# Side-chain swaps in a nanobody against a phage tail assembly protein

The target was a phage tail assembly protein from Candidatus Hamiltonella defensa.

Target sequence: MKSIALSKPIKVHNETISVLDIQEPTFDQVEKFGIPFSYSERGDMRLDTRSALAYLPELAGIPRSSAQQLALHDVFVASMTLVGFF

Starting nanobody, numbered sequentially along the chain: QVQLVESGGRLVQTGGSLRLSCAASGDISNIISMGWFRQAPGKEREFVAAILWRIGIRYYADSVAGRFTISRDNAKNTVALQMNSLKPEDTAIYYCAATDRSNFFGTWSYWGQGTQVTVSS

The predicted pose of the binder on its target:
């Protein structure tokens, strides 16, 4: 598990949270959502944004509507945290 | 910190084969990916191949696809590059490289000293 401090708070079930706790993906989640990054022909790491966004509600234990409240900066930090589990 | 040491570079004939090896040491539990790059004289360094350390998915540059195979032995903390059907254009210094969980944006931050591969006609 990795915790990130949010730059902007979000609402989860009538609670306001400023810290997002991101769990390590399970085997079943990897099968469902795939690998959230790849390497280009030139060796550059490419984030698979659709895959990364699909992981976040499940890994953070929050509803999708709450994940949609995340500031773009916080989405990026969460996505890179997810990459770090692999 | 991760330390990488390549071995296996030598002179080979066109059409020949060669196996390079890269030994990783240090904080290897943090490695996400290992890979190979190469640099020919007067040219920019170019990507050759990469492998995801934990799950073994492999990536190749188009110029080597079908001829080169990257593999890993996590028990020995090594990555190998099997190079078949070698051409003079494959002549270069081959560098082992790694990314780890401390590298922001998946940057290739650890590099070996390189091993020379020369393919003669």
């Amino acid at each position: 598990m990795k915790s990130i401090a949010l730059s902007k708070p979000i609402k989860v079930h009538n609670e306001t949270i400023s810290v997002l706790d991101i769990q390590e993906p399970t085997f079943d989640q990897v099968e469902k959502f795939g690998i959230p990054f790849s390497y280009s022909e030139r060796g550059d790491m490419r984030l698979d944004t659709r895959s990364a966004l699909a992981y976040l509600p499940e890994l953070a234990g929050i509803p999708r509507s709450s994940a949609q409240q995340l500031a773009l900066h916080d989405v990026f930090v969460a996505s890179m945290t997810l990459v770090g589990f692999f | 910190q991760v330390q990488l040491v390549e071995s296996g570079g030598r002179l080979v004939q066109t059409g020949g084969s060669l196996r390079l090896s890269c030994a990783a040491s240090g904080d290897i539990s943090n490695i996400i990916s290992m890979g190979w790059f190469r640099q020919a004289p007067g040219k920019e360094r170019e990507f050759v191949a990469a492998i995801l350390w934990r799950i073994g998915i492999r990536y190749y540059a188009d110029s080597v696809a079908g001829r080169f195979t990257i593999s890993r032995d996590n028990a020995k903390n090594t990555v190998a590059l099997q190079m078949n059907s070698l051409k003079p254009e494959d002549t270069a210094i081959y560098y082992c490289a790694a990314t780890d969980r401390s590298n922001f944006f998946g940057t290739w931050s650890y590099w070996g000293q390189g091993t020379q591969v020369t393919v003669s006609s």

All structures and rankings here were computed, so they describe the quality of a predicted interface and rest on no experiment.

Candidate 1. The swap Y59F, in the binder's CDR2, ranked about level with the starting sequence, which remained the working design. Tyrosine had rested against the target's strand residues S38 and Y39, and phenylalanine did the same, although binder I55 lost its contact with target I35. The two side chains differ only by a hydroxyl, which appeared dispensable in this background.

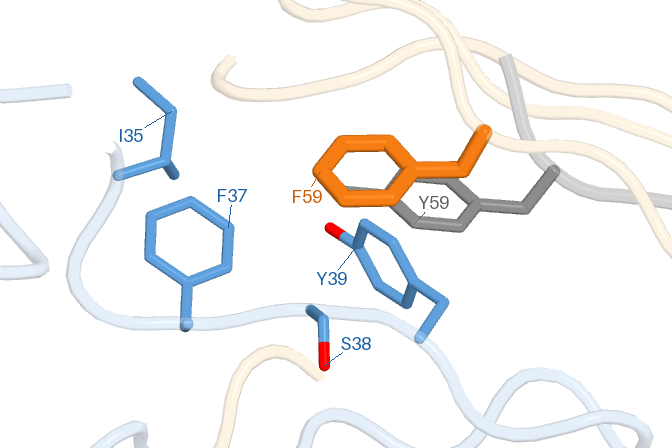
Y59F near target I35, F37, S38 and Y39, with the old side chain in gray, the new one in orange and the target's residues in blue. These views use one predicted model apiece and draw its polar contacts as dashes; some don't hold up in repeat predictions, and the text doesn't count them.

Candidate 2. S33G, in CDR1, ranked worse than the working design. The serine had lain against target Y39 and formed a hydrogen bond with it, whereas the glycine variant could not be placed reliably on the target. Glycine has no side chain and makes a backbone more flexible, and either property may have been responsible.

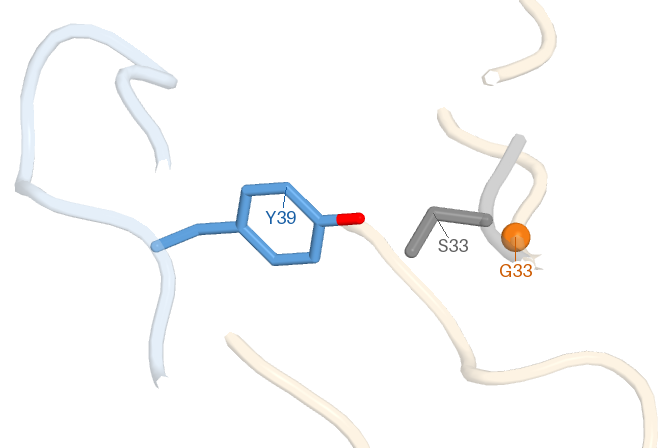
S33G beside target Y39.

Candidate 3. With L52F in CDR2, the design ranked worse. Leucine had made a nonpolar contact with F37 on the target's strand, but no dependable binding arrangement emerged for phenylalanine. Since both are hydrophobic, the likelier difficulty was the size and rigidity of the ring.

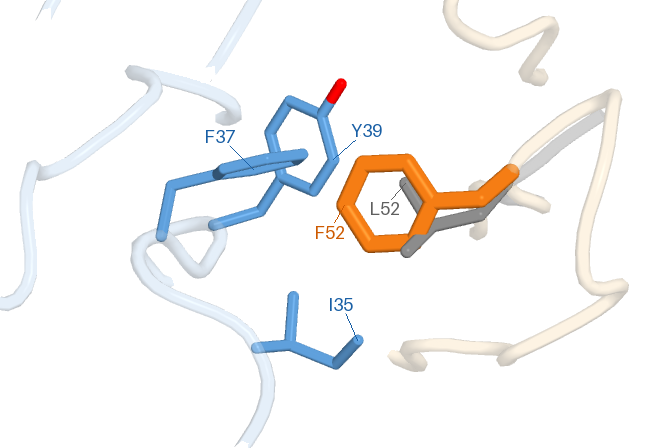
L52F with target I35, F37 and Y39.

Candidate 4. S33T ranked better, and this CDR1 variant became the working design. Threonine preserved both the hydrogen bond and the packing that serine had made with target Y39. In CDR3, binder F104 also gained contacts with V77 and M80 on the target's helix. Threonine keeps a hydroxyl while adding a methyl branch, which may have steadied the loop and helped the binder seat more fully.

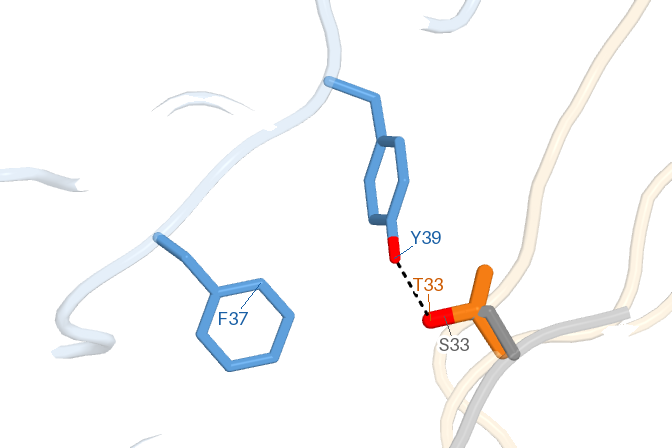
S33T beside target F37 and Y39.

Candidate 5. The CDR3 swap R101T gave a design that ranked worse. Arginine had touched target G84 and hydrogen-bonded to its backbone. Threonine kept the touch without the bond, and binder F104 came away from target V77 and M80. G84 lies near the end of a helix, where backbone carbonyls are often free to accept hydrogen bonds, and threonine was probably too short to supply one.

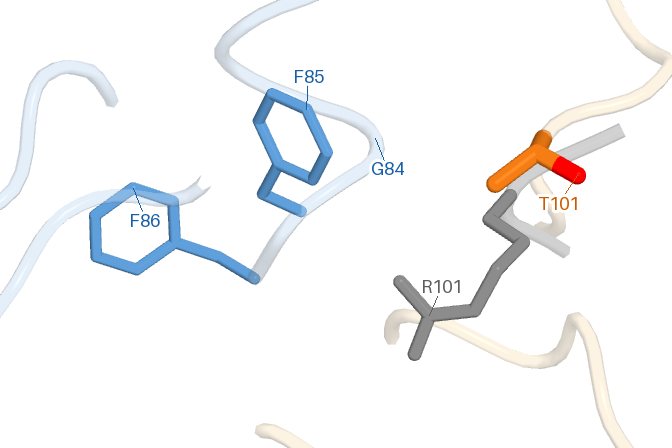
R101T near target G84, F85 and F86.

Candidate 6. Y59F, this time in the design carrying T33, ranked worse. The ring still met target S38 and Y39, but contacts shifted elsewhere. Binder I32, I55 and F104 parted from target F37, I35 and V77, respectively. Binder F47 reached target E41, binder I55 reached target F86, and binder R54 formed a salt bridge with target E24. These gains evidently did not compensate, and the comparison with candidate 1 suggested that the hydroxyl's value depended on the surrounding sequence.

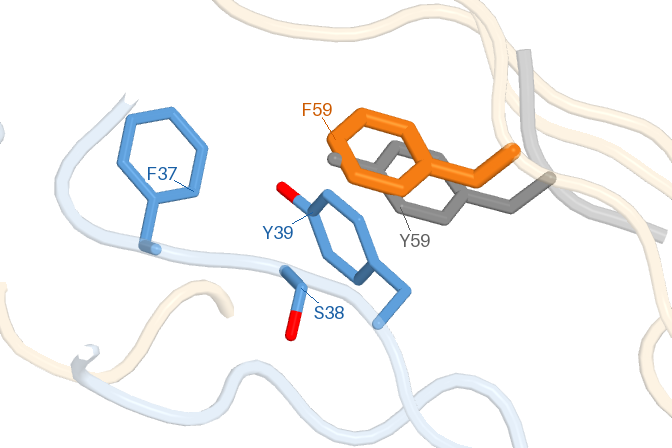
Y59F against target F37, S38 and Y39.

Candidate 7. When L52F was combined with T33, the result ranked far worse than the working design. Leucine had been in contact with target F37, while the phenylalanine variant again lacked a trustworthy pose. The improvement in CDR1 had apparently made this CDR2 position no more accepting of a ring.

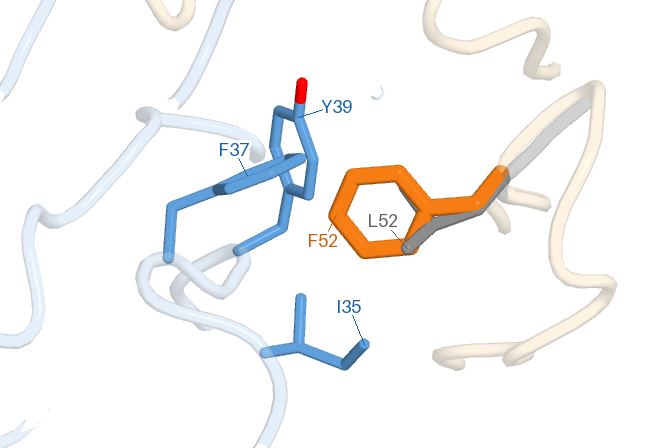
L52F, laid onto the earlier design's pose, with target I35, F37 and Y39.

Candidate 8. S102N, in CDR3, ranked better and joined T33 in the working design. Neither serine nor asparagine held a consistent contact with the target in this comparison, so the contacts did not explain the gain. Asparagine's amide reaches farther than serine's hydroxyl and can influence loop shape, but any such role was conjecture.

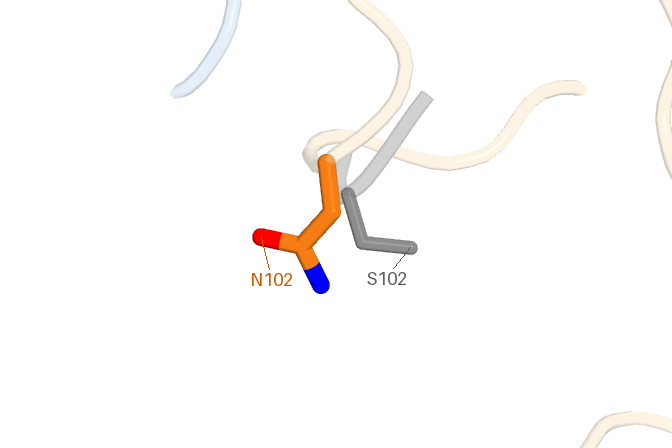
S102N, with no target residue close enough to be drawn.

Candidate 9. The design bearing R101Y ranked far worse. Tyrosine spread over target K2, T81 and G84, yet it lacked arginine's hydrogen bond to the G84 backbone. Binder I32 also lost target F86, and binder F104 lost target V77. Taken with the threonine result, this implied that broader packing was a poor exchange for a well-placed polar interaction at the end of the helix.

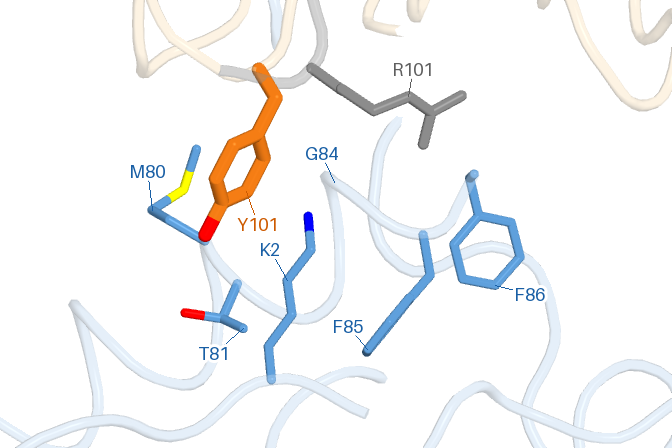
R101Y among target K2, M80, T81, G84, F85 and F86.

Candidate 10. Y59M, which put a flexible chain in place of the CDR2 ring, ranked far worse. Methionine retained target Y39 but gave up S38. The binder's framework contacts also changed: its own F37 met target G43, and its F47 left target R42 for E41, adding a hydrogen bond between the two backbones. Meanwhile binder I32 lost target F37 and V83. A flat ring across the strand may have helped to hold the whole binder in register.

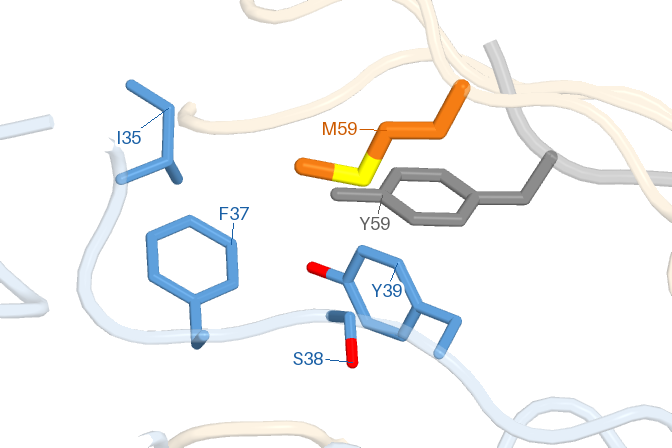
Y59M near target I35, F37, S38 and Y39.

Candidate 11. T33S restored the original CDR1 residue and ranked far worse. Serine still packed against target Y39 and hydrogen-bonded to it, so the visible differences lay farther out. Binder I32 lost target F37 and V83, and binder F104 lost target V77, although binder F105 gained target M80. This echoed candidate 4 in reverse and supported the idea that threonine's methyl helped to organize packing beyond its own site.

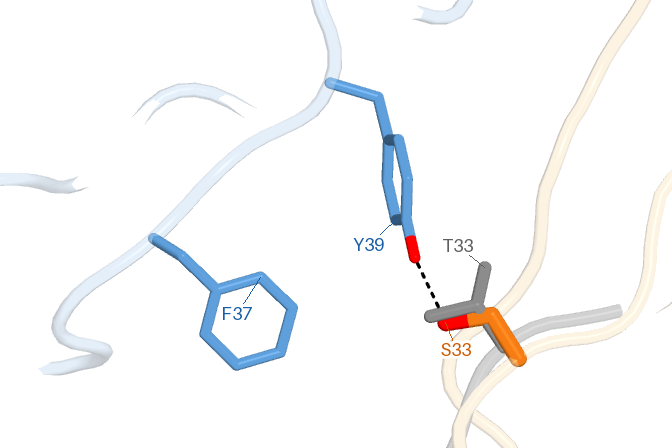
T33S beside target F37 and Y39.

Candidate 12. Introducing an acid into CDR2 through Y59E left the design ranked far worse. Where tyrosine had covered target S38 and Y39, glutamate yielded no complex reliable enough to interpret. A carboxylate is costly to remove from water and offers no aromatic face, so it was probably ill suited to this packing site.

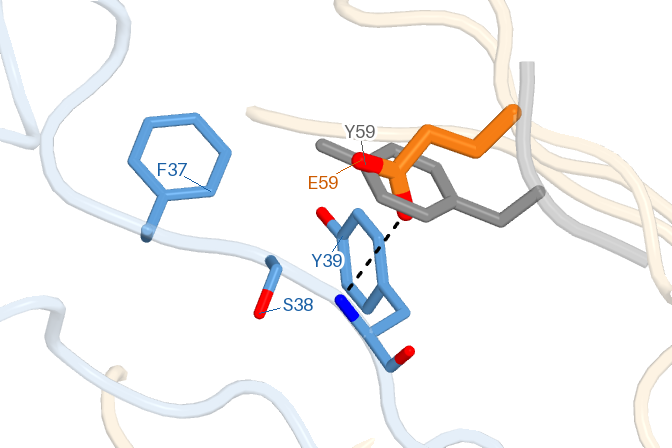
Y59E with target F37, S38 and Y39.

Candidate 13. F105W, in CDR3, left the ranking essentially unchanged and was not carried forward. Phenylalanine had only grazed target M80, whereas the larger tryptophan settled against target F76 on the helix. That a new aromatic contact brought no clear benefit suggested a peripheral position with room for either ring.

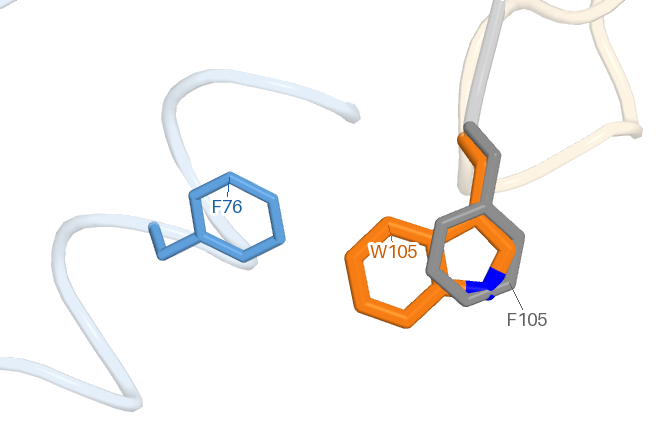
F105W next to target F76.

Candidate 14. With T33I, the binder ranked far worse. Threonine had supplied a hydrogen bond as well as packing at target Y39, and the isoleucine variant's placement was too uncertain to assign contacts. Isoleucine is branched like threonine but is larger and has no hydroxyl. Branching alone therefore seemed insufficient, though the lost bond and the extra bulk could not be separated.

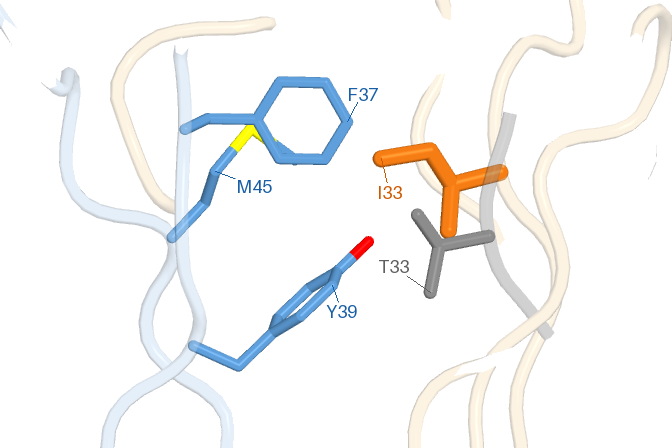
T33I among target F37, Y39 and M45.

Candidate 15. T99I, near the start of CDR3, ranked far worse. Threonine had just brushed target Y39, and isoleucine made fuller contact with it. However, binder I32 lost target F37 and V83, and binder I55 lost target I35, while binder F47 picked up target E41. The bulkier side chain may have gained its local contact by nudging the other loops away from their hydrophobic partners.

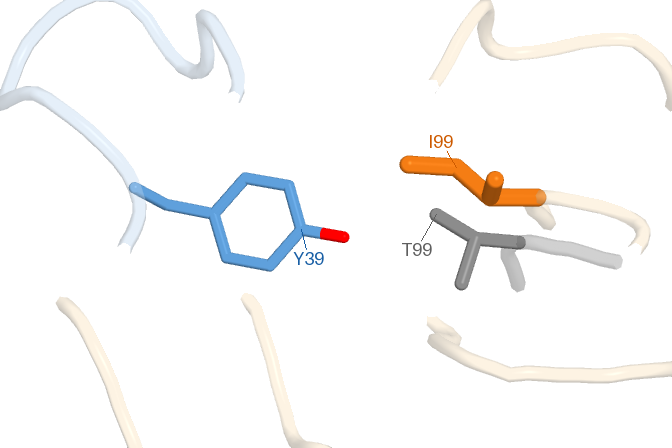
T99I beside target Y39.

Candidate 16. The CDR1 swap I32L ranked better and entered the working design alongside T33 and N102. Isoleucine had contacted target F37, V83 and F86, and leucine kept the phenylalanines while dropping V83. The gain thus came with no new partner. Leucine has the same size as isoleucine but branches farther from the backbone, a shape that may have fitted more comfortably against the aromatic rings.

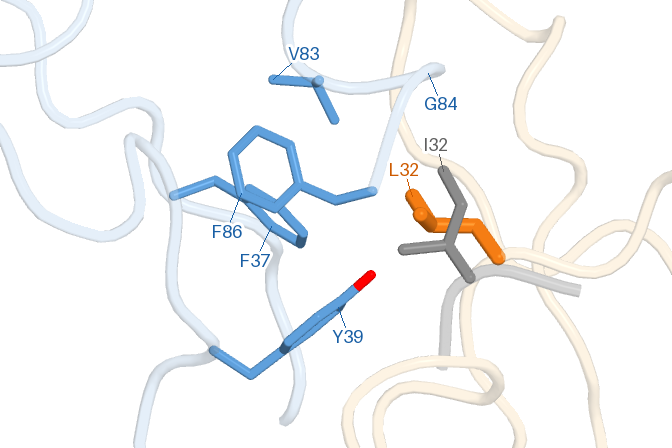
I32L among target F37, Y39, V83, G84 and F86.

Candidate 17. L52F, made in the design that now included L32, ranked far worse. Here the contacts could be read, and phenylalanine met target F37 and Y39 just as leucine had. Binder I55 gained target F86 and binder Y59 hydrogen-bonded to the backbone of target F37, while binder F104 lost target V77. These changes did not readily explain so large a fall, but the setback in all three backgrounds pointed to a poor fit for the ring.

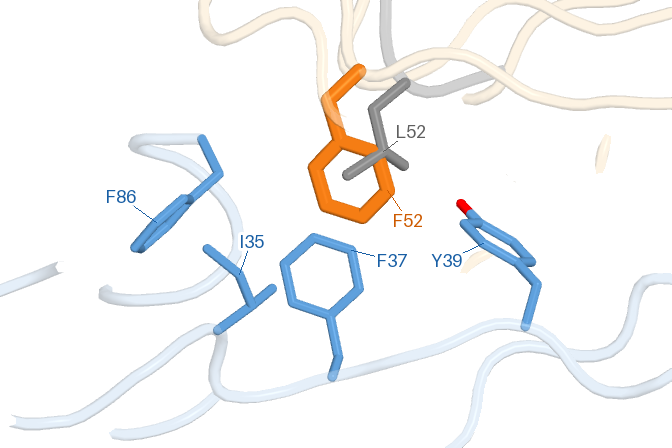
L52F with target I35, F37, Y39 and F86.

Candidate 18. R101I, in CDR3, ranked far worse than the working design. Isoleucine stayed against target G84, but its hydrocarbon side chain could not reproduce arginine's hydrogen bond to the backbone. Binder L32 also lost target F86, and binder L52 lost target Y39. Every replacement for R101 had kept the G84 contact and lost the bond, which made that bond, perhaps aided by arginine's charge, the likely asset.

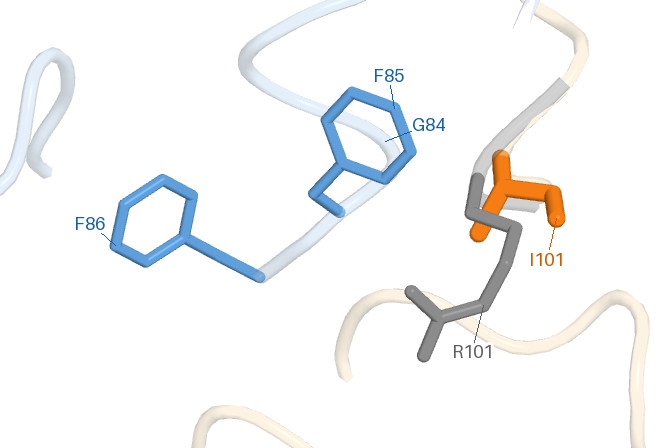
R101I near target G84, F85 and F86.

The best design overall was candidate 16, which carried I32L+S33T+S102N. It ranked far better than the starting nanobody, and its interface was predicted with confidence.

Final sequence: QVQLVESGGRLVQTGGSLRLSCAASGDISNILTMGWFRQAPGKEREFVAAILWRIGIRYYADSVAGRFTISRDNAKNTVALQMNSLKPEDTAIYYCAATDRNNFFGTWSYWGQGTQVTVSS

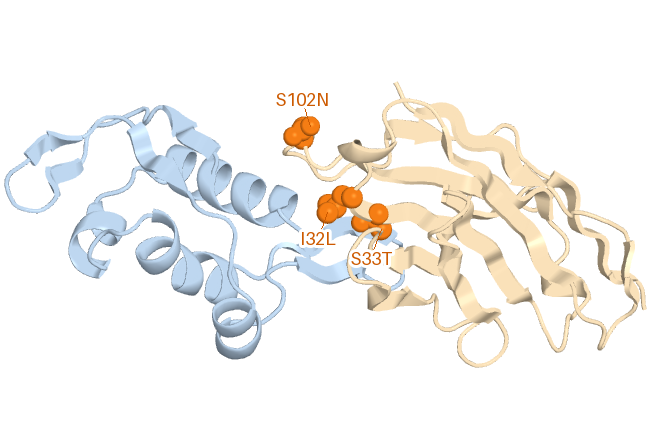
The whole final complex, with the target in pale blue, the binder in pale orange and the side chains that differ from the start as orange spheres.

The predictions favored a binder that fitted closely around the target's aromatic strand residues, F37 and Y39. Binder position 33 did best with threonine, which combined a small branched shape with a hydrogen bond to target Y39. Leucine was preferred at position 32, against target F37 and F86, and at position 52, against target F37 and Y39. Tyrosine was the most dependable choice at position 59, across target S38 and Y39.

Along the target's helix, the models favored arginine at binder position 101 for its bond to the G84 backbone, with binder F104 lying on target V77 and M80. Position 105 accepted phenylalanine or tryptophan. Asparagine was preferred at 102 and hydrogen-bonded to target K2 in the final model, although that bond had not been evident when the swap was made.

Other contacts completed the final interface but, like those of F104, were never tested by a swap. Binder I55 and I57 covered target I35, binder F47 lay on target R42 and G43, and binder W108 met target Y39 and the G43 backbone. Binder R54 bonded to the backbone of target F85, and the backbone of binder D62 bonded to target E41 despite the two residues' like charges.

The predictions disfavored glycine, serine or isoleucine at binder position 33, phenylalanine at 52, methionine or glutamate at 59, isoleucine at 99, and each replacement tried at 101. Added hydrophobic bulk brought no benefit in itself, even when it created a contact. What they favored were modest changes of shape that kept each side chain's polar or nonpolar character and preserved the hydrogen bonds to target Y39 and G84.